# Fitting a helical minibinder to the FlgE surface

The binding site on FlgE, a flagellar biosynthesis protein from Pseudomonadota, poses a problem of mixed chemistry. Its helices present small alanines and larger hydrophobic side chains among threonines, glutamines and acidic residues. A binder must cover the nonpolar surface while leaving polar groups with partners or access to water.

Target sequence: MNINPLASATNLITSAQQKADTAAQTIARLPVQNQEVGSTESFQATDLFKPVLSLKEAELETSAATKIIQAHDKTLGSLLDIKA

The starting minibinder has 82 residues and meets this surface with two helices.

Starting sequence: MEKKKKKEVIKELLKLSKLTKKRGKNMFKILRNYKKRLDKESPSGKDGDPYTPKLFYVAVLLLKKRSKINDILNEELKKLLD

Co-folded model of the target and the binder:
């Protein structure tokens, strides 16, 4: 339980951050029908499916990283308590 | 692994967790502002579309849940530093 779990958690958090950033920006860029003068494009619910799925993936990756660190913390803390 | 190298990786991960929290707050504001605009300025834009309010609610909920999980991660990382 040394560096590999920490590297995995780092990768998961980085991936989750990228997915969440992209999803939020995608949602924010969706057209608002009455807001855009001269535009006939309208917002559709299907435009939200991919960003919402990405947000779910980001949440799951963040949860996985947290569980990795929680498991690492319990192992390290127990060993240090016994020997200290 | 050397305790010094392990602590440097944990510090890096703590920086990422703090960045996640900062960007999560920004993403939440972006989504709420967009939804407020949509609700106030295009209430009929949801006409015949039952999914849009539900999907915005789910998006906000997922961001809030991720933020809570990240708070736990931040606390665990701080414990690992001392």
């Amino acid at each position: 339980m040394n560096i590999n779990p920490l590297a995995s958690a780092t990768n998961l958090i980085t991936s989750a951050q990228q997915k969440a950033d992209t999803a939020a920006q995608t949602i924010a860029r969706l057209p608002v029908q009455n807001q855009e003068v001269g535009s006939t494009e309208s917002f559709q619910a299907t435009d939200l499916f991919k960003p919402v799925l990405s947000l779910k993936e980001a949440e799951l990756e963040t949860s996985a990283a947290t569980k990795i660190i929680q498991a690492h913390d319990k192992t390290l803390g127990s060993l240090l308590d016994i020997k200290a | 692994m050397e305790k010094k190298k392990k602590k440097e990786v944990i510090k890096e991960l703590l920086k990422l967790s703090k960045l996640t929290k900062k960007r999560g707050k920004n993403m939440f504001k972006i989504l709420r502002n967009y939804k407020k605009r949509l609700d106030k300025e295009s209430p009929s834009g949801k006409d015949g579309d039952p999914y849009t309010p539900k999907l915005f609610y789910v998006a906000v909920l997922l961001l809030k849940k991720r933020s809570k999980i990240n708070d736990i991660l931040n606390e665990e990382l701080k414990k690992l530093l001392d």

All structures and binding effects described here are model predictions, not experimental observations. Each variant is compared with its parent, the best design up to that point.

## 1. D49S + R66M + L73I

With D49S + R66M + L73I, predicted affinity decreases. In the parent, Arg66 of helix 2 hydrogen-bonds to target Thr62, Leu73 rests against target Ile13, Thr66 and Ile69, and loop residue Asp49 only grazes FlgE. Methionine cannot reproduce the arginine's hydrogen bond, but the variant has no reliable pose and the three effects cannot be separated.

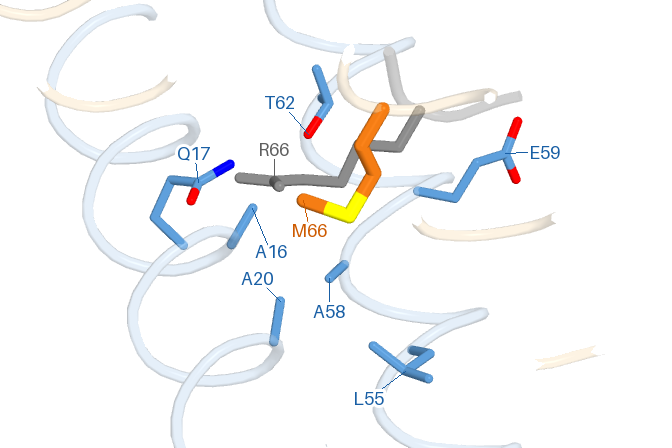
R66M, with the old side chain in gray, the new one in orange, and target residues including Ala16, Glu59 and Thr62 in blue. Each close-up shows one of several predicted models, with close polar atoms joined by dashes; some don't hold up in repeat predictions, and the text doesn't count them.

## 2. L55Y

The L55Y variant is less likely to bind, by the model. Binder Leu55, on helix 2, occupies a hydrophobic patch formed by target Ala45, Leu48, Phe49 and Val52. Tyrosine may be too bulky or polar for it, although its placement is uncertain.

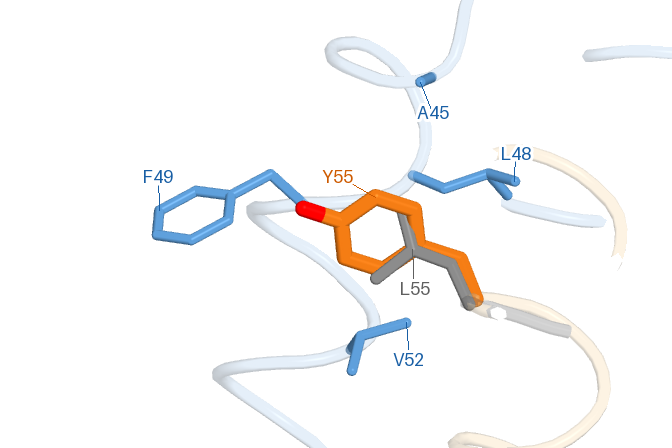
L55Y beside target Ala45, Leu48, Phe49 and Val52.

## 3. K65L

K65L makes the modelled interface deteriorate sharply. The parent's Lys65, on helix 2, lies against target Glu59. Leucine's contacts are unresolved, but losing a positive charge beside that acid is a plausible cost.

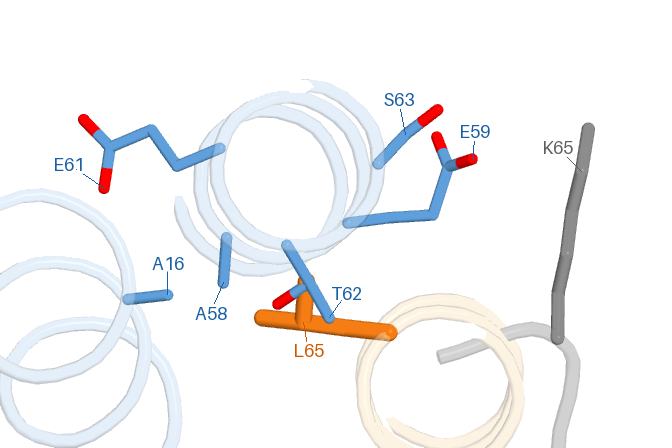
K65L laid onto the parent's pose, near target Ala58, Glu59 and Thr62.

## 4. L13Q + L63F + K65I

Predicted affinity decreases greatly for L13Q + L63F + K65I. Binder Leu13, on helix 1, normally meets target Ala9, Thr10 and Ile69, while binder Leu63 meets target Leu55. The variant, which cannot be placed confidently, adds polarity at the first site and bulk at the second, and again removes the charge at position 65. Any of these could contribute.

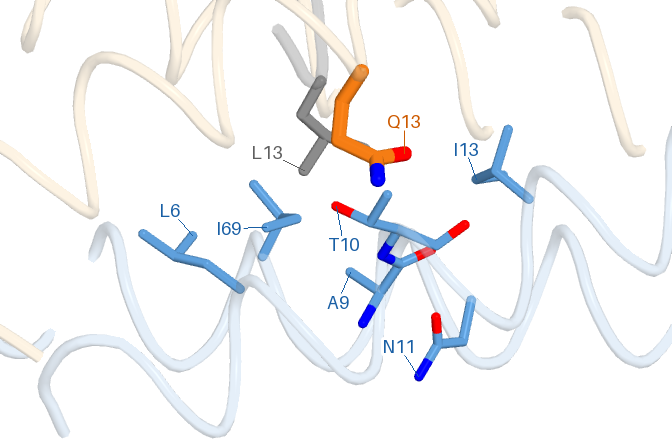
L13Q superimposed on the parent's pose, with target Ala9, Thr10 and Ile69.

## 5. L77M

By the model, L77M is much less likely to bind. Leu77, near the end of binder helix 2, touches target Ile69. Methionine is also hydrophobic, though unbranched and more flexible. With no dependable new pose, this contact does not explain so large an effect.

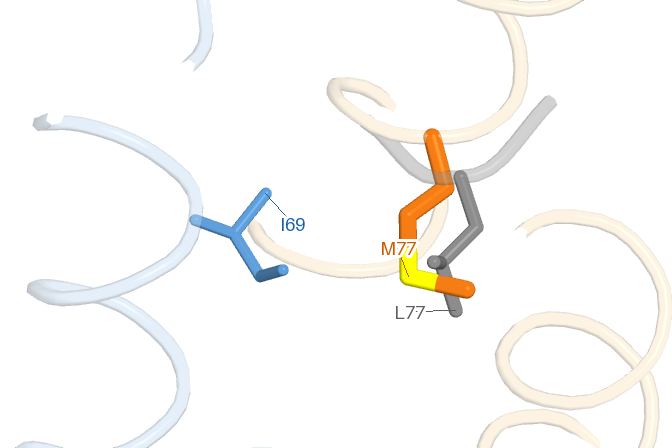
L77M next to target Ile69.

## 6. L80R

The modelled interface deteriorates with L80R. Binder Leu80 lies against target His72 and Asp73. Arginine could in principle pair with the aspartate, but no trustworthy pose supports this, and leucine's packing may be worth more.

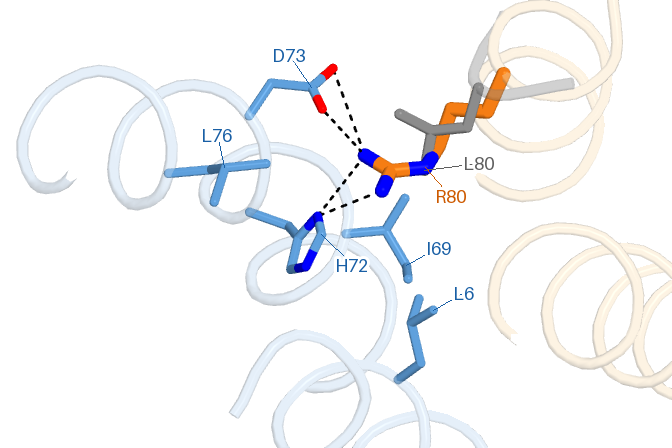
L80R with target Ile69, His72, Asp73 and Leu76.

## 7. T20L + E76V + L77V

For T20L + E76V + L77V, predicted affinity decreases. Leucine lacks the hydroxyl of binder Thr20, which hydrogen-bonds to target Gln17. The valines shorten side chains that reached target Gln70 and Ile69, and valine generally suits helices poorly. These are possible costs, as the new contacts are undetermined.

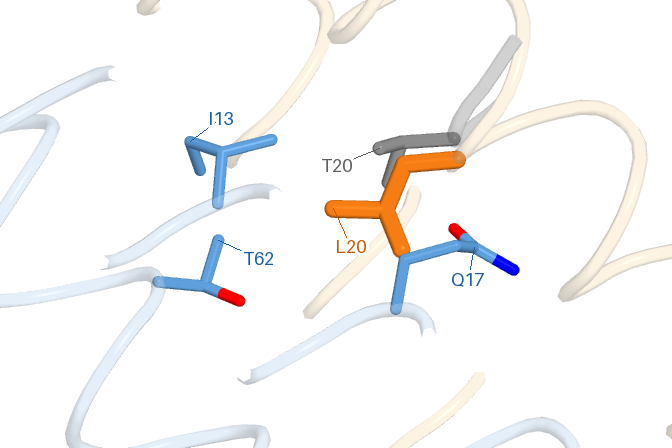
T20L overlaid on the parent's pose, beside target Ile13, Gln17 and Thr62.

## 8. R37D

R37D leaves the design less likely to bind, by the model. Arg37 on binder helix 1 hydrogen-bonds to target Gln35. Aspartate is shorter and oppositely charged, so it may fail to keep that link, though its position is unclear.

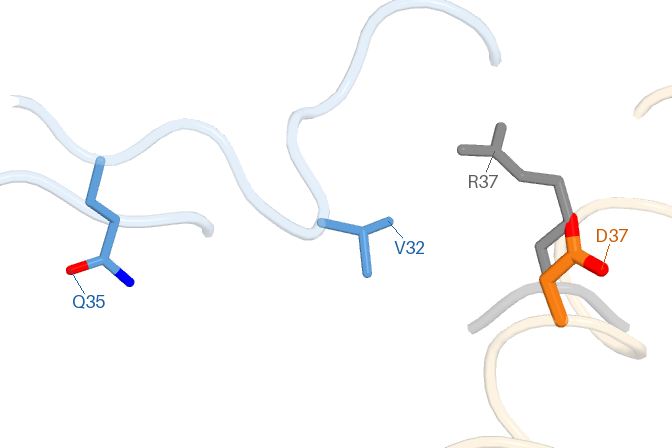
R37D near target Val32 and Gln35.

## 9. Y34F + R37T + L55I

Under Y34F + R37T + L55I, the modelled interface deteriorates. Binder Tyr34 hydrogen-bonds to the backbone of target Leu30 and Pro31, and phenylalanine has no hydroxyl to offer. The other mutations replace the partner of target Gln35 and alter branching at the hydrophobic patch. No clear pose emerges, and no single mutation can be blamed.

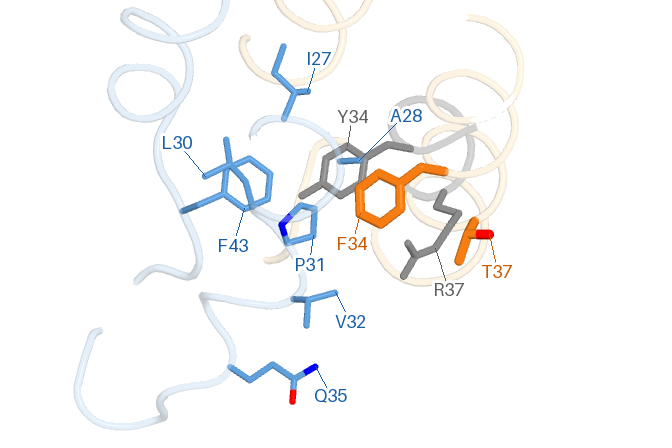
Y34F + R37T beside target Leu30, Pro31, Val32 and Gln35.

## 10. R37A + A59D + E76Y

R37A + A59D + E76Y brings a large decrease in predicted affinity. Binder Ala59 just brushes target Ile27, Val52 and Leu55, so aspartate could put a charge in nonpolar surroundings. The binder also loses Arg37 and exchanges Glu76, near target Gln70 and Asp73, for an aromatic residue. The resulting geometry is uncertain, as is each mutation's share.

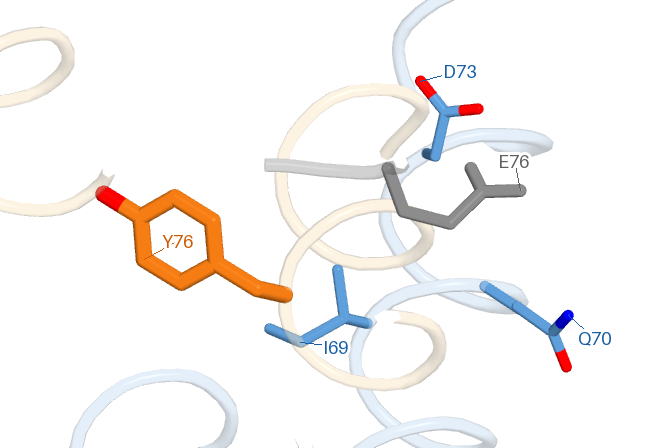
E76Y laid onto the parent's pose, with target Ile69, Gln70 and Asp73.

## 11. K65Y

The K65Y variant is far less likely to bind, by the model. Tyrosine cannot be positioned reliably, but like leucine it removes the positive charge beside target Glu59. Similar results from such different replacements suggest that the charge matters.

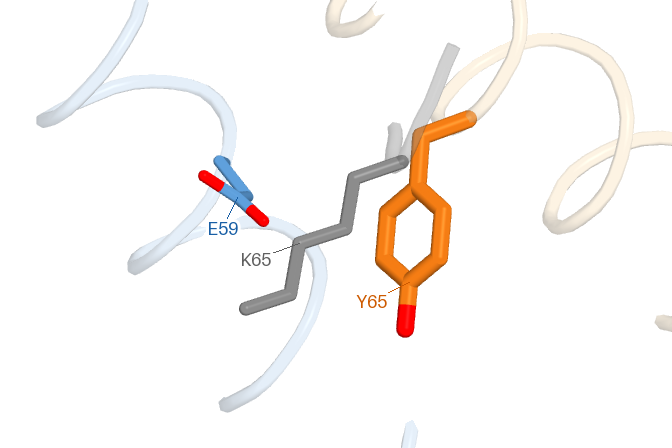
K65Y beside target Glu59.

## 12. L55I + K65Y + L80F

The modelled interface deteriorates markedly with L55I + K65Y + L80F. The binder's leucines meet the patch around target Leu48 and the surface at target His72 and Asp73, and their replacements have no settled contacts. K65Y alone already carries a large penalty, so this variant says little about the other two mutations.

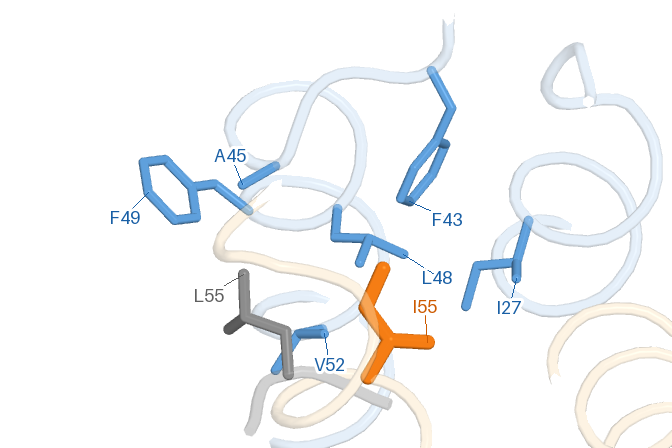
L55I superimposed on the parent's pose, among target Ala45, Leu48, Phe49 and Val52.

## 13. K6R + L13F + S42Y

With K6R + L13F + S42Y, predicted affinity decreases steeply. Binder Lys6 and loop residue Ser42 make only glancing contact, whereas Leu13 sits against target Ala9, Thr10 and Ile69. Phenylalanine might crowd that site, but there is neither a firm pose nor a single mutant to confirm it.

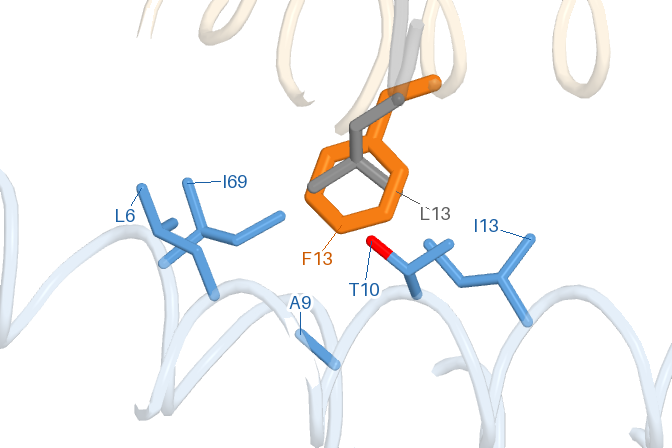
L13F near target Ala9, Thr10, Ile13 and Ile69.

## 14. L16F + F56K + R66G

The model makes L16F + F56K + R66G much less likely to bind. Binder Leu16 scarcely reaches FlgE, but Phe56 covers target Ile27 and Leu48, and Arg66 lies along target Ala16, Ala58, Glu59 and Thr62. Lysine brings charge to a hydrophobic contact, while glycine removes a side chain and can loosen a helix. Either could matter, though the new arrangement is unresolved. The starting design remains the parent.

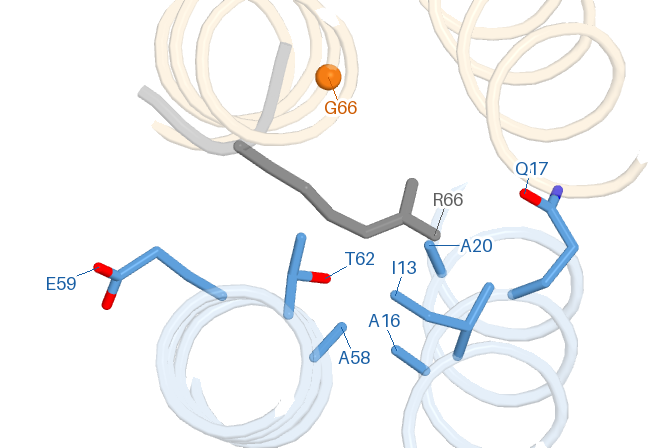
R66G overlaid on the parent's pose, with target Ala16, Ala58, Glu59 and Thr62.

## 15. M27N

With M27N, predicted affinity increases greatly. Met27 on binder helix 1 rests against target Ala20, Asp21 and Ala24. Asparagine keeps the alanine contacts and hydrogen-bonds to Asp21, so its small amide appears to suit a surface where an acid borders short nonpolar side chains. Elsewhere, binder Ile30 gains contact with target Ala24, and binder Leu55 loses contact with target Val52. This variant becomes the parent.

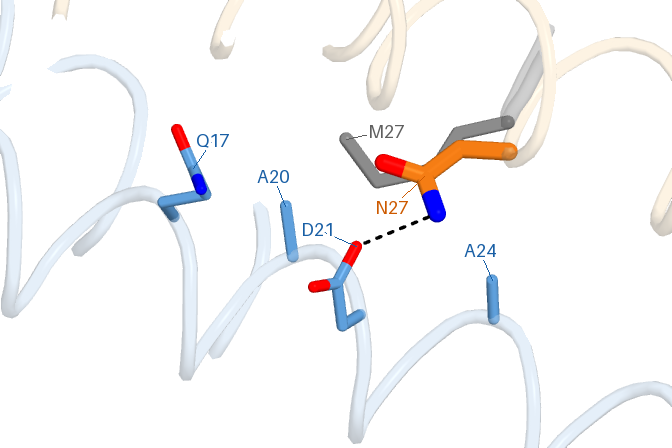
M27N with target Gln17, Ala20, Asp21 and Ala24.

## 16. Y34K + I69L + L73I

The modelled interface improves with Y34K + I69L + L73I. In the parent, Tyr34 hydrogen-bonds to the backbone of target Pro31. Lysine bonds instead to the backbone of target Ala28 and Leu30, keeping contact with Ile27 but leaving Val32. Its amino group plausibly suits the carbonyls where the target helix ends.

On helix 2, binder Leu69 exchanges contact with target Glu59 for Thr66 while retaining Thr62 and Ser63, and binder Ile73 keeps the old leucine's partners. Binder Leu16 and Thr20 gain contact with target Ile13, and Asn27 replaces Thr20 in hydrogen-bonding to target Gln17. Binder Leu13 and Arg37 lose touch with target Ala9 and Val32, respectively. The gain cannot be assigned to any one mutation, and all three are carried forward.

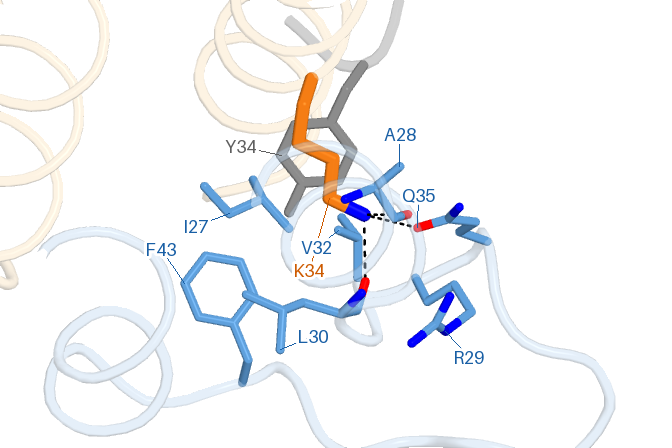
Y34K beside target Ile27, Ala28, Leu30 and Val32.

## What FlgE asks of a binder

The best design overall carries M27N + Y34K + I69L + L73I. Its interface is confidently modelled, and its predicted affinity is far above that of the starting design.

Final sequence: MEKKKKKEVIKELLKLSKLTKKRGKNNFKILRNKKKRLDKESPSGKDGDPYTPKLFYVAVLLLKKRSKLNDIINEELKKLLD

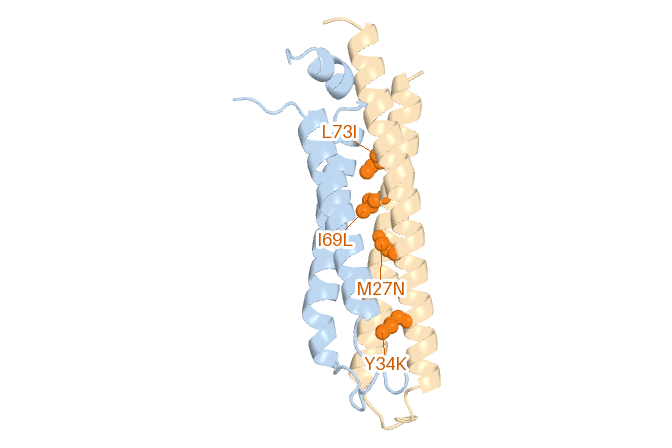
The final complex, with FlgE in pale blue, the binder in pale orange, and side chains that differ from the start as orange spheres.

The predictions favor specific partners for the target's polar groups. The clearest case is asparagine at binder position 27, which hydrogen-bonds to target Asp21 and Gln17 in the final model, next to a salt bridge from binder Arg23 to Asp21. They also favor keeping binder Lys65 beside target Glu59. Binder Lys34 donates hydrogen bonds to the target backbone, and Arg66 to target Gln17 and Thr62, although neither position is tested alone.

Hydrophobic side chains carry much of the remaining interface. Binder Leu55 and Phe56 cover the region around target Leu48, binder Leu13 meets target Thr10, and binder Leu69, Ile73, Leu77 and Leu80 follow the target helix from Thr62 to Asp73.

Single mutations argue against leucine or tyrosine at binder position 65, tyrosine at 55, methionine at 77, arginine at 80 and aspartate at 37. Combined mutations suggest, less firmly, avoiding charge at 56 and 59. Overall, the model favors preserving the nonpolar contacts while placing hydrogen-bond donors and positive charges opposite FlgE's acids and exposed backbone.